# Reshaping an antibody interface for a FeoC domain protein

The starting design is an antibody Fv set against the transcriptional regulator HTH-type FeoC domain-containing protein from Turicimonas.

Target sequence: MTLSELKILVQERGQISLKELSLHFGSDESAIEAMMDRWIQKGLVKKVEPTKAQCSGCAFCGDDARFHYEWIGPRVVKFVNK

Starting design: VH: EVQLQESGPSLVKPSQTLSLTCSVTGDEYRKISISWIRKFPGNKLEYMGYINYNGYTHYHPSLKSRISITRDTSKNQYYLQLNSVTTEDTATYYCASYYMKVWGAGTTVTVSS VL: DIVLTQSPATLSVTPGDSVSLSCRASQSVKRLVHWYQQKSHESPRLLIKYAKQLESGIPSRFSGSGSGTDFTLSINSVETEDFGMYFCQQGFSVPMTFGGGTKLEIK

Antibody residues are labelled heavy or light and numbered sequentially along each chain; residues without a chain label belong to the target. All structures and outcomes are computed rather than measured, reflecting how a model rates each mutant's interface.

The light chain rests on the target helix carrying Lys19, Glu20, Leu23 and His24. The heavy chain gathers around Gln15 and reaches the loop containing Ala59 and Phe60. The two chains meet at Arg13, where both form hydrogen bonds.

## Around Glu12 and Arg13

Problem: Heavy Tyr56 has no stable contact, heavy Tyr99 lies against Ala59 and Phe60, and light Val94 touches Glu12. Do heavy p.Tyr56His, heavy p.Tyr99Gly and light p.Val94Leu weaken predicted binding?

Solution: No, they strengthen it in the model, and all three carry forward. In a shifted pose, heavy His56 meets Gly14 and hydrogen-bonds to the Gln11 backbone, while light Leu94 covers Glu12 and Arg13. Heavy Gly99 only grazes Ala59, so the gains near Arg13 may outweigh the packing surrendered.

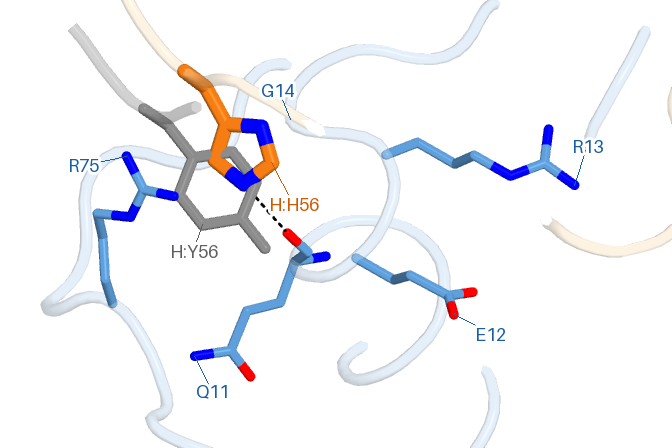
Heavy p.Tyr56His near Gln11 and Gly14, with the old side chain gray, the new one orange and target residues blue. In every panel, a dashed line is a polar contact in that particular model; the description keeps to bonds found in a majority of the models.

Problem: Heavy Ser33 hydrogen-bonds to Gln15, heavy Gly99 grazes Ala59, and the light Gly91 backbone bonds to Arg13. How does a mutant with heavy p.Ser33Gln, heavy p.Gly99Arg and light p.Gly91Tyr fare against the best design so far?

Solution: It is predicted to fare far worse. Heavy Arg99 gains a salt bridge to Glu20, and light Tyr91 presses against Arg13 and Glu20, but heavy Gln33 loses the Gln15 bond. Three larger side chains may crowd the interface.

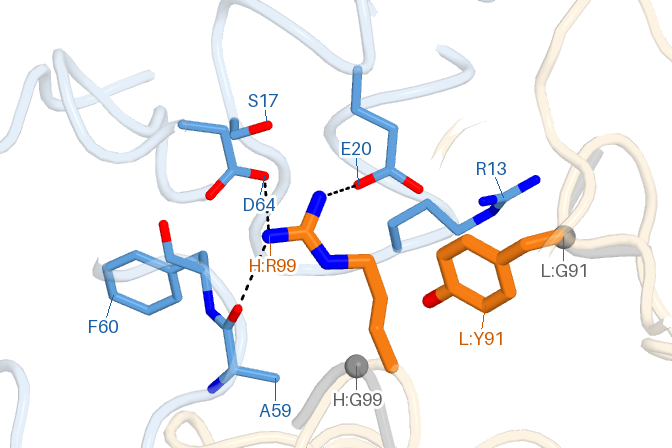
Heavy p.Gly99Arg and light p.Gly91Tyr with Arg13, Glu20 and Phe60.

Problem: Heavy Ile32 has no lasting contact, and light Leu94 covers Glu12 and Arg13. Where do heavy p.Ile32Gln and light p.Leu94Asp land relative to the best design so far?

Solution: Far below it in predicted binding. Heavy Gln32 only brushes Ser56 and Gly57. Light Asp94 trades packing for a negative charge beside the likewise negative Glu12, making repulsion a likely cause.

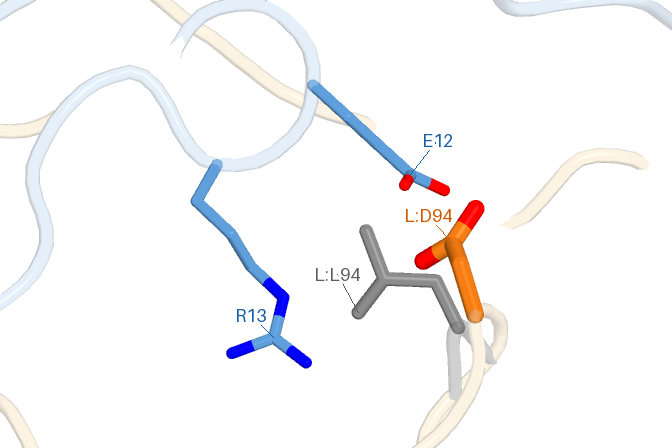
Light p.Leu94Asp beside Glu12 and Arg13.

Problem: Heavy Arg30 has no regular partner, light Lys30 bonds to the His24 backbone, and light Leu94 still spans Glu12 and Arg13. Is a mutant with heavy p.Arg30Ser, light p.Lys30Arg and light p.Leu94Pro worth synthesizing for tighter binding?

Solution: No, it is expected to bind much worse. Light Arg30 keeps the bond and adds packing against His24 and Phe25, but light Pro94 reaches only Glu12. Losing that Arg13 contact, or constraining the loop with proline, may be responsible.

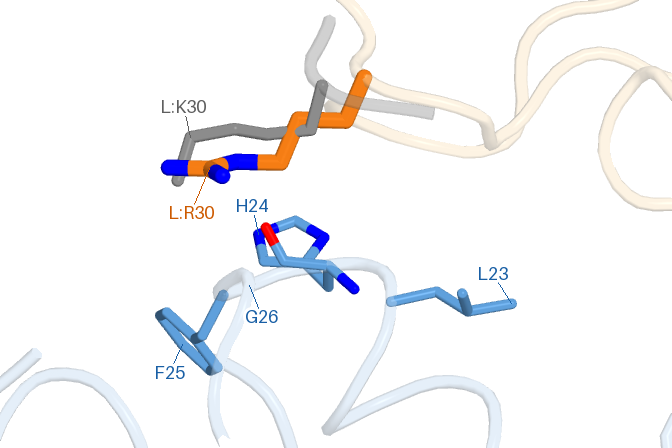
Light p.Lys30Arg near His24 and Phe25.

## The heavy chain loops near Gln15

Problem: Heavy Tyr53 lies against Gln15 and hydrogen-bonds to His68 and Glu70, heavy Gly55 skims Arg75, and heavy Ile32 lacks a partner. Would heavy p.Ile32Gln, p.Tyr53Pro and p.Gly55Pro count as affinity-maturing changes?

Solution: No, predicted affinity stays about flat, and they are not kept. Heavy Pro53 scarcely reaches Gln15, but the pose moves: heavy Asn54 bonds to the Trp71 backbone and light Lys49 pairs with Asp64. These gains may offset the lost tyrosine contacts.

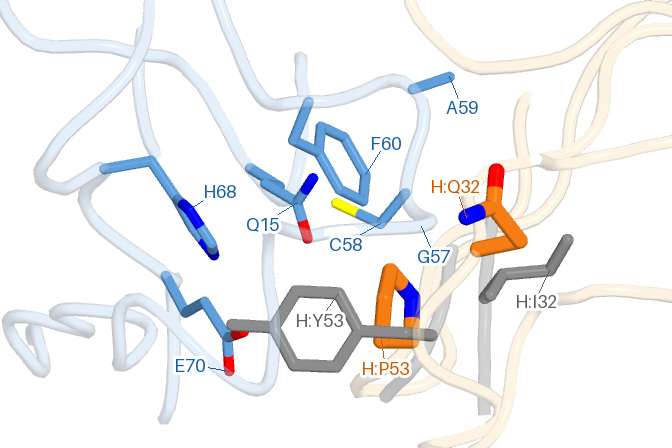
Heavy p.Tyr53Pro and p.Ile32Gln with Gln15, Cys58, His68 and Glu70.

Problem: Heavy Tyr50 bonds to the Arg13 backbone, heavy Tyr98 rests on Gln15 and Phe60, and heavy Ile32 remains unengaged. Do heavy p.Ile32Val, p.Tyr50Arg and p.Tyr98Leu make a weaker binder in the model?

Solution: Yes, predicted binding weakens. The pose shifts, heavy Arg50 brings positive charge close to Arg13, and heavy Leu98 only skims Gly57 and Ala59. Repulsion and lost aromatic packing could both contribute.

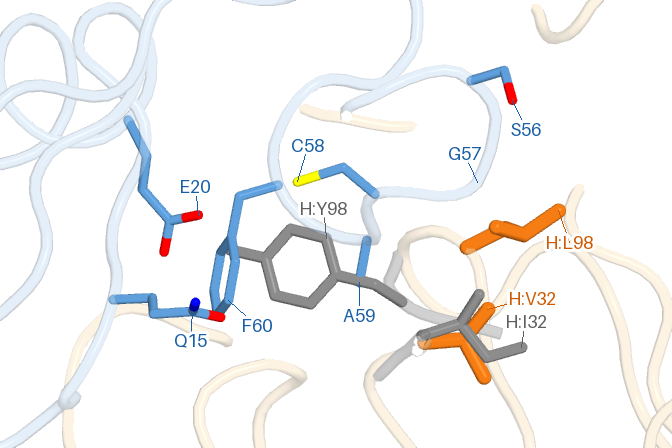
Heavy p.Tyr98Leu and p.Ile32Val with Gln15, Gly57, Ala59 and Phe60.

## The Lys19 to His24 helix and its surroundings

Problem: Light Leu32 nestles among Glu20, Leu23 and His24, while light Phe92 covers His24 and bonds to Arg13 through its backbone. Heavy Arg30 has no stable contact. How does the design fare with heavy p.Arg30Asp, light p.Leu32Ser and light p.Phe92Leu?

Solution: Far worse, by prediction. The model cannot place the antibody reliably, so there are no new contacts to interpret. Reduced hydrophobic cover over the helix is one possible cause.

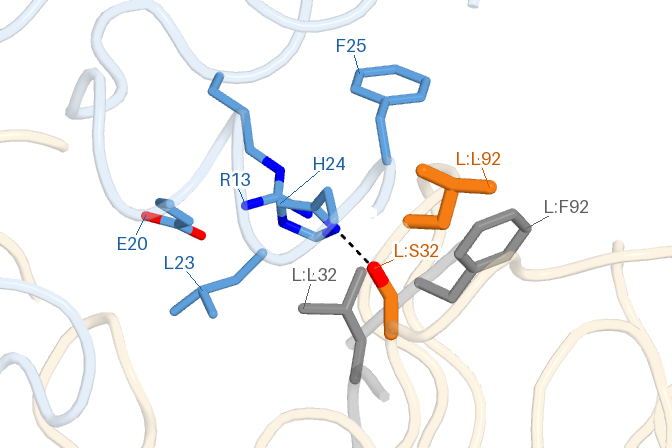
Light p.Phe92Leu and p.Leu32Ser with Arg13, Glu20, Leu23 and His24.

Problem: Heavy Gly99 grazes Ala59, and light Lys49 currently forms a salt bridge with Asp63. Where do heavy p.Gly99Tyr and light p.Lys49Asp land relative to the best design so far?

Solution: Below it in the prediction. The restored heavy Tyr99 bonds to Glu20 and lies against Ala59 and Phe60, while light Asp49 finds no partner. The cost may come from the broken salt bridge, the returning bulk, or both.

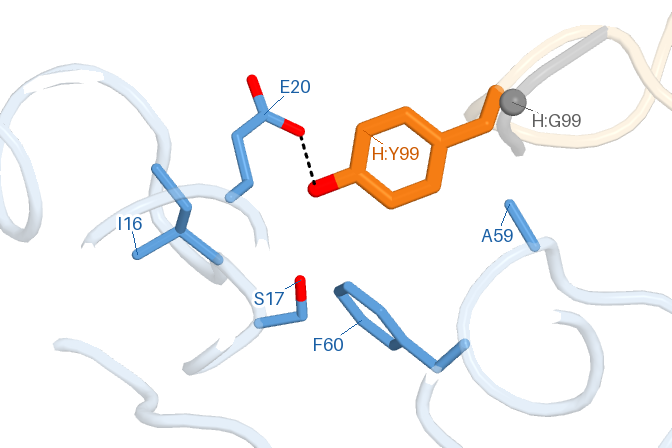
Heavy p.Gly99Tyr near Glu20, Ala59 and Phe60.

Problem: Heavy Tyr29 has no consistent contact in this pose, and light Gln53 hydrogen-bonds to Lys19. Is a mutant with heavy p.Tyr29Glu and light p.Gln53Glu worth making for tighter binding?

Solution: Yes, probably: predicted binding improves, and both changes carry forward. Light Glu53 forms a salt bridge with Lys19, while heavy Glu29 only brushes Thr51, Ala53 and Gln54. Giving the lysine an oppositely charged partner seems the likelier explanation, though neither change is tested alone.

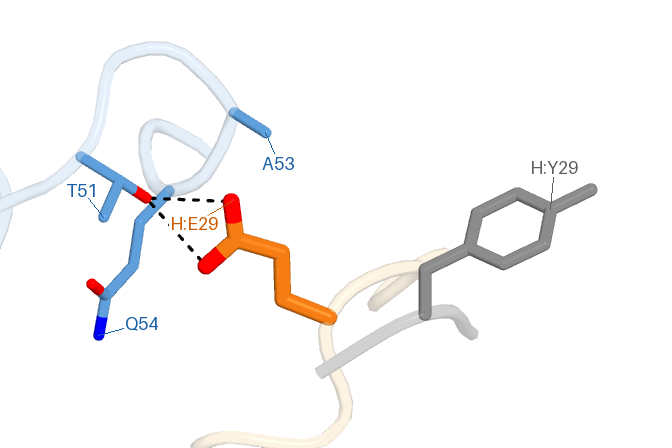
Heavy p.Tyr29Glu near Thr51, Ala53 and Gln54.

Problem: Heavy Glu29 has just those faint contacts, heavy Arg30 has none that last, and light Lys30 bonds to the His24 backbone. Would heavy p.Glu29Val, heavy p.Arg30Ser and light p.Lys30Arg mature affinity?

Solution: No, computed affinity is about the same, and the changes are dropped. Neither new heavy residue engages the target, and light Arg30 again adds packing on His24 and Phe25. Both position 30 changes appear tolerated here, which points to light Pro94 as the earlier liability.

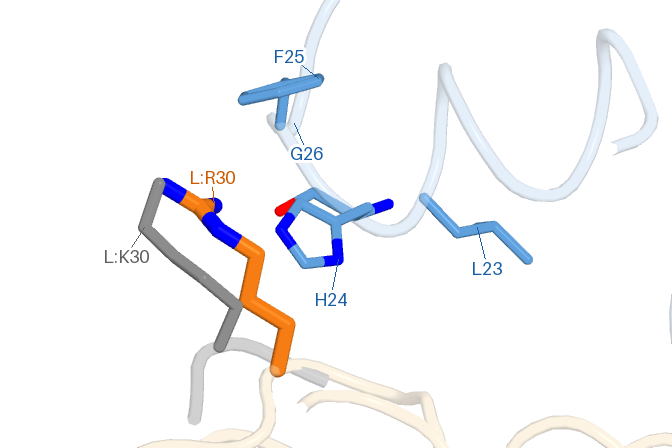
Light p.Lys30Arg alongside Leu23, His24 and Phe25.

## Where the chains meet Arg13

Problem: Heavy Asn52 bonds to the Arg13 backbone and touches Gln15, heavy Met100 lacks a stable contact, and light Met96 just reaches Arg13. Do heavy p.Asn52Leu, heavy p.Met100Leu and light p.Met96Tyr weaken predicted binding?

Solution: No, modelled binding is stronger, and this becomes the best design so far. Light Tyr96 both packs against Arg13 and hydrogen-bonds to it, heavy Leu52 covers Gly14 and Gln15, and heavy Leu100 grazes Gly57. Tyrosine's ring and hydroxyl suit an arginine and may explain part of the shared gain.

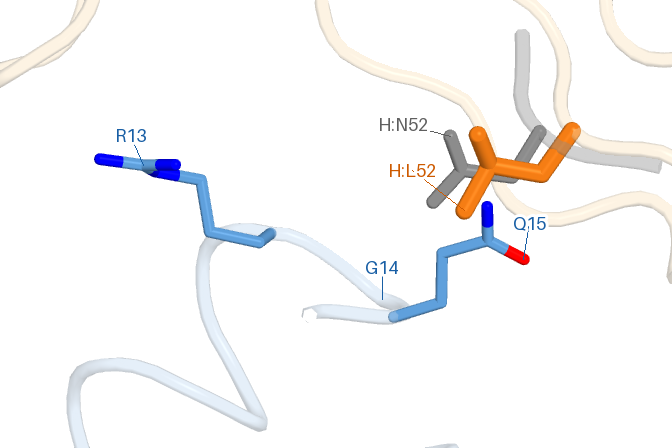
Heavy p.Asn52Leu beside Arg13, Gly14 and Gln15.

Problem: Heavy Tyr50 bonds to the Arg13 backbone. Light Phe92 covers His24, and its backbone now bonds to both Arg13 and His24. How does a mutant with heavy p.Tyr50Asp and light p.Phe92His fare?

Solution: It is predicted to fare worse. Heavy Asp50 loses hold of the target, and light His92 keeps the packing but drops the His24 bond. Heavy His58 picks up bonds to the Glu12 and Arg13 backbones, apparently too little to compensate.

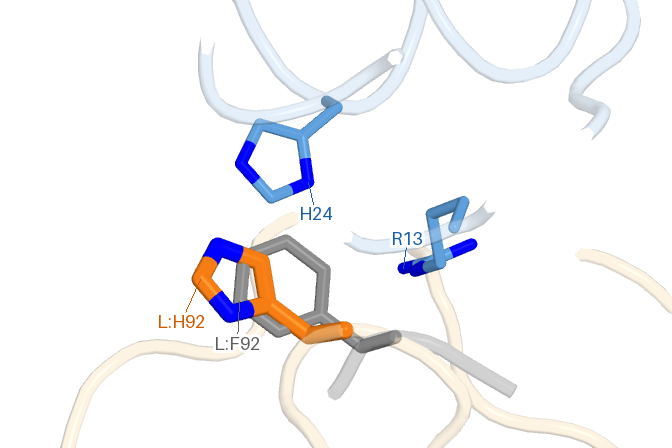
Light p.Phe92His with Arg13 and His24.

Problem: Heavy Tyr50 and light Phe92 again start from their Arg13 and His24 contacts, while heavy Glu29 skims Thr51 and Ala53. Where do heavy p.Glu29Thr, heavy p.Tyr50Asn and light p.Phe92Ile land?

Solution: Below the best design so far in predicted binding. The pose shifts, neither new heavy residue holds a contact, and light Ile92 retains only its backbone bond to Arg13. The smaller replacements probably lack the reach and flat surfaces of the two rings.

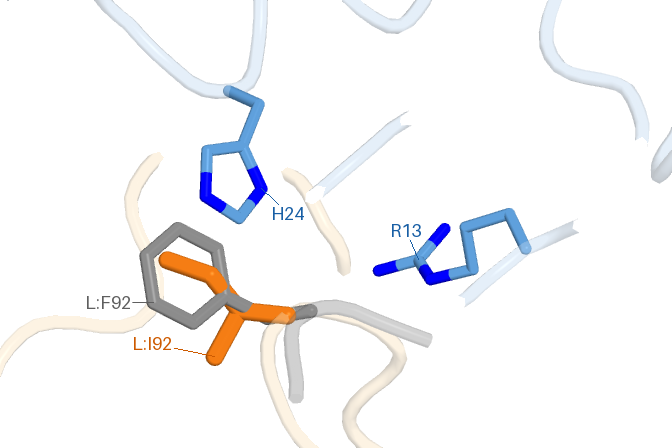
Light p.Phe92Ile near Arg13 and His24.

## Across the helix face and the Arg13 backbone

Problem: Light Leu32 touches Glu20, Leu23 and His24. Light Tyr50 lies against Lys19, Leu23 and Phe60 and bonds to Glu20, while light Tyr96 holds Arg13. Is a mutant with light p.Leu32Phe, p.Tyr50Lys and p.Tyr96His worth synthesizing?

Solution: No, it is expected to bind far worse. No trustworthy pose emerges, so contacts cannot explain the drop. Disrupted helix packing and a positive charge near Lys19 are plausible causes.

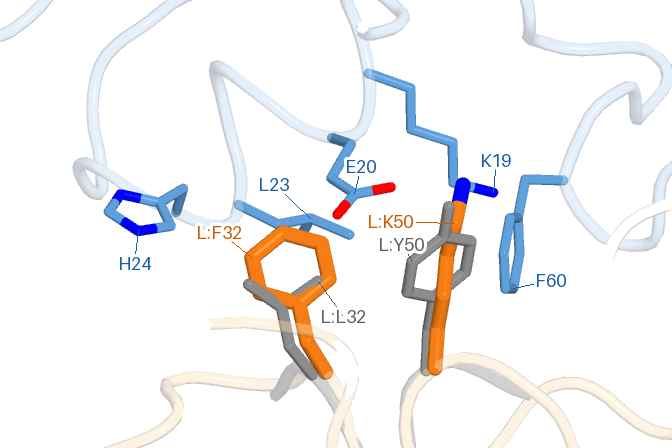
Light p.Tyr50Lys and p.Leu32Phe overlaid on the earlier design's pose, with Lys19, Glu20, Leu23 and His24.

Problem: Heavy Tyr50 and light Lys30 bond to the backbones of Arg13 and His24 respectively, and heavy Lys101 has no regular partner. Would heavy p.Tyr50Asp, heavy p.Lys101Asn and light p.Lys30Tyr be affinity-maturing?

Solution: No, they sharply erode predicted affinity. Heavy Asp50 again disengages, heavy Asn101 merely brushes Ser56 and Cys58, and light Tyr30 rests on Gly26. Light Phe92 also loses its His24 bond, so lost hydrogen bonds at both sites may add up.

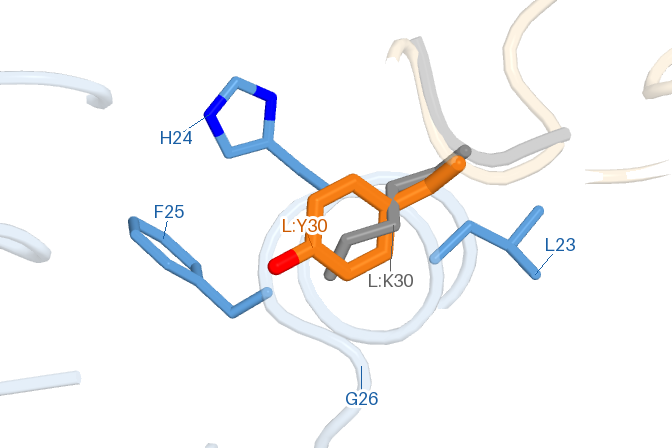
Light p.Lys30Tyr near His24 and Gly26.

Problem: Light Leu32, light Tyr50 and light Phe92 together cover Lys19, Glu20, Leu23 and His24. Do light p.Leu32Ala, p.Tyr50Leu and p.Phe92Arg weaken predicted binding?

Solution: Yes, greatly, and the model settles on no dependable pose. This happens in all three mutants that replace light Leu32, hinting that its fit matters, although other contact residues always change with it.

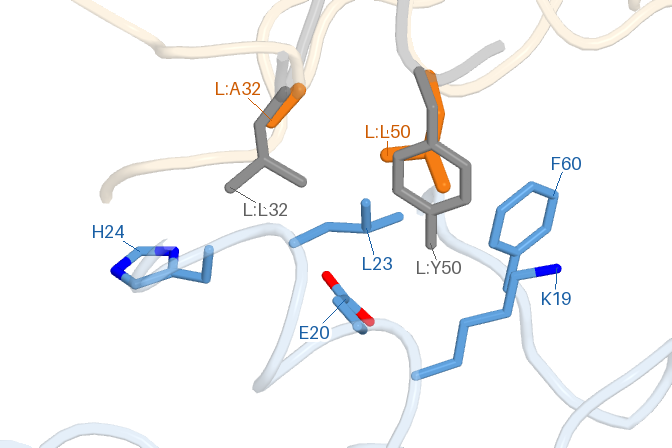
Light p.Tyr50Leu and p.Leu32Ala with Lys19, Leu23, His24 and Phe60.

Problem: Heavy Tyr50 bonds to the Arg13 backbone, and heavy Thr57 has no lasting contact. How does the design fare with heavy p.Tyr50Arg and p.Thr57Ser?

Solution: Worse, according to the model. Heavy Arg50 keeps the bond and heavy Ser57 stays unengaged, but the pose shifts and packing contacts on Glu12, Gly14 and Gln15 are lost. The tyrosine's shape may matter as well as its hydrogen bond.

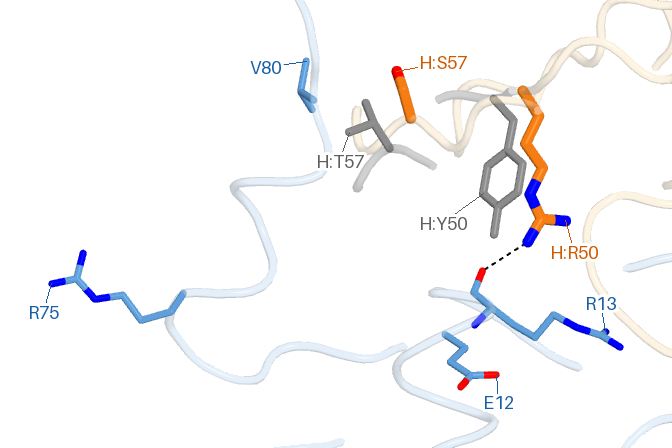
Heavy p.Tyr50Arg and p.Thr57Ser with Glu12, Arg13 and Arg75.

## The whole interface

The best design overall carries heavy p.Tyr29Glu, p.Asn52Leu, p.Tyr56His, p.Tyr99Gly and p.Met100Leu, with light p.Gln53Glu, p.Val94Leu and p.Met96Tyr. It is predicted to bind far better than the start, with a confidently modelled interface.

Final design: VH: EVQLQESGPSLVKPSQTLSLTCSVTGDEERKISISWIRKFPGNKLEYMGYILYNGHTHYHPSLKSRISITRDTSKNQYYLQLNSVTTEDTATYYCASYGLKVWGAGTTVTVSS VL: DIVLTQSPATLSVTPGDSVSLSCRASQSVKRLVHWYQQKSHESPRLLIKYAKELESGIPSRFSGSGSGTDFTLSINSVETEDFGMYFCQQGFSLPYTFGGGTKLEIK

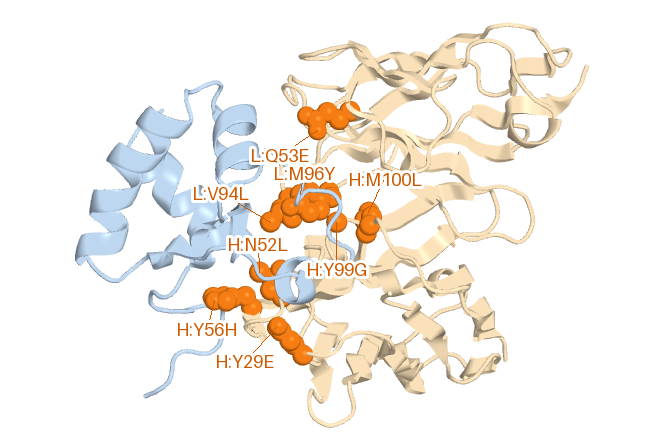
The final complex, with the target pale blue, the antibody pale orange and side chains that differ from the start as orange spheres.

The predictions favor a binder that surrounds Arg13 and its neighbors, using tyrosines at heavy 50 and light 96, leucines at heavy 52 and light 94, and histidine at heavy 56. Along the target helix, they favor packing from light Leu32, light Tyr50 and light Phe92, lysine or arginine at light 30, and glutamate at light 53 opposite Lys19. Because the changes come in groups, each preference is an inference.

They disfavor aspartate or proline at light 94, replacing heavy Tyr50, and disturbing the hydrophobic cover on the helix. More tentatively, heavy 99 and light 91 are best left small: mutants with bulkier side chains there make extra contacts, yet are predicted to bind worse.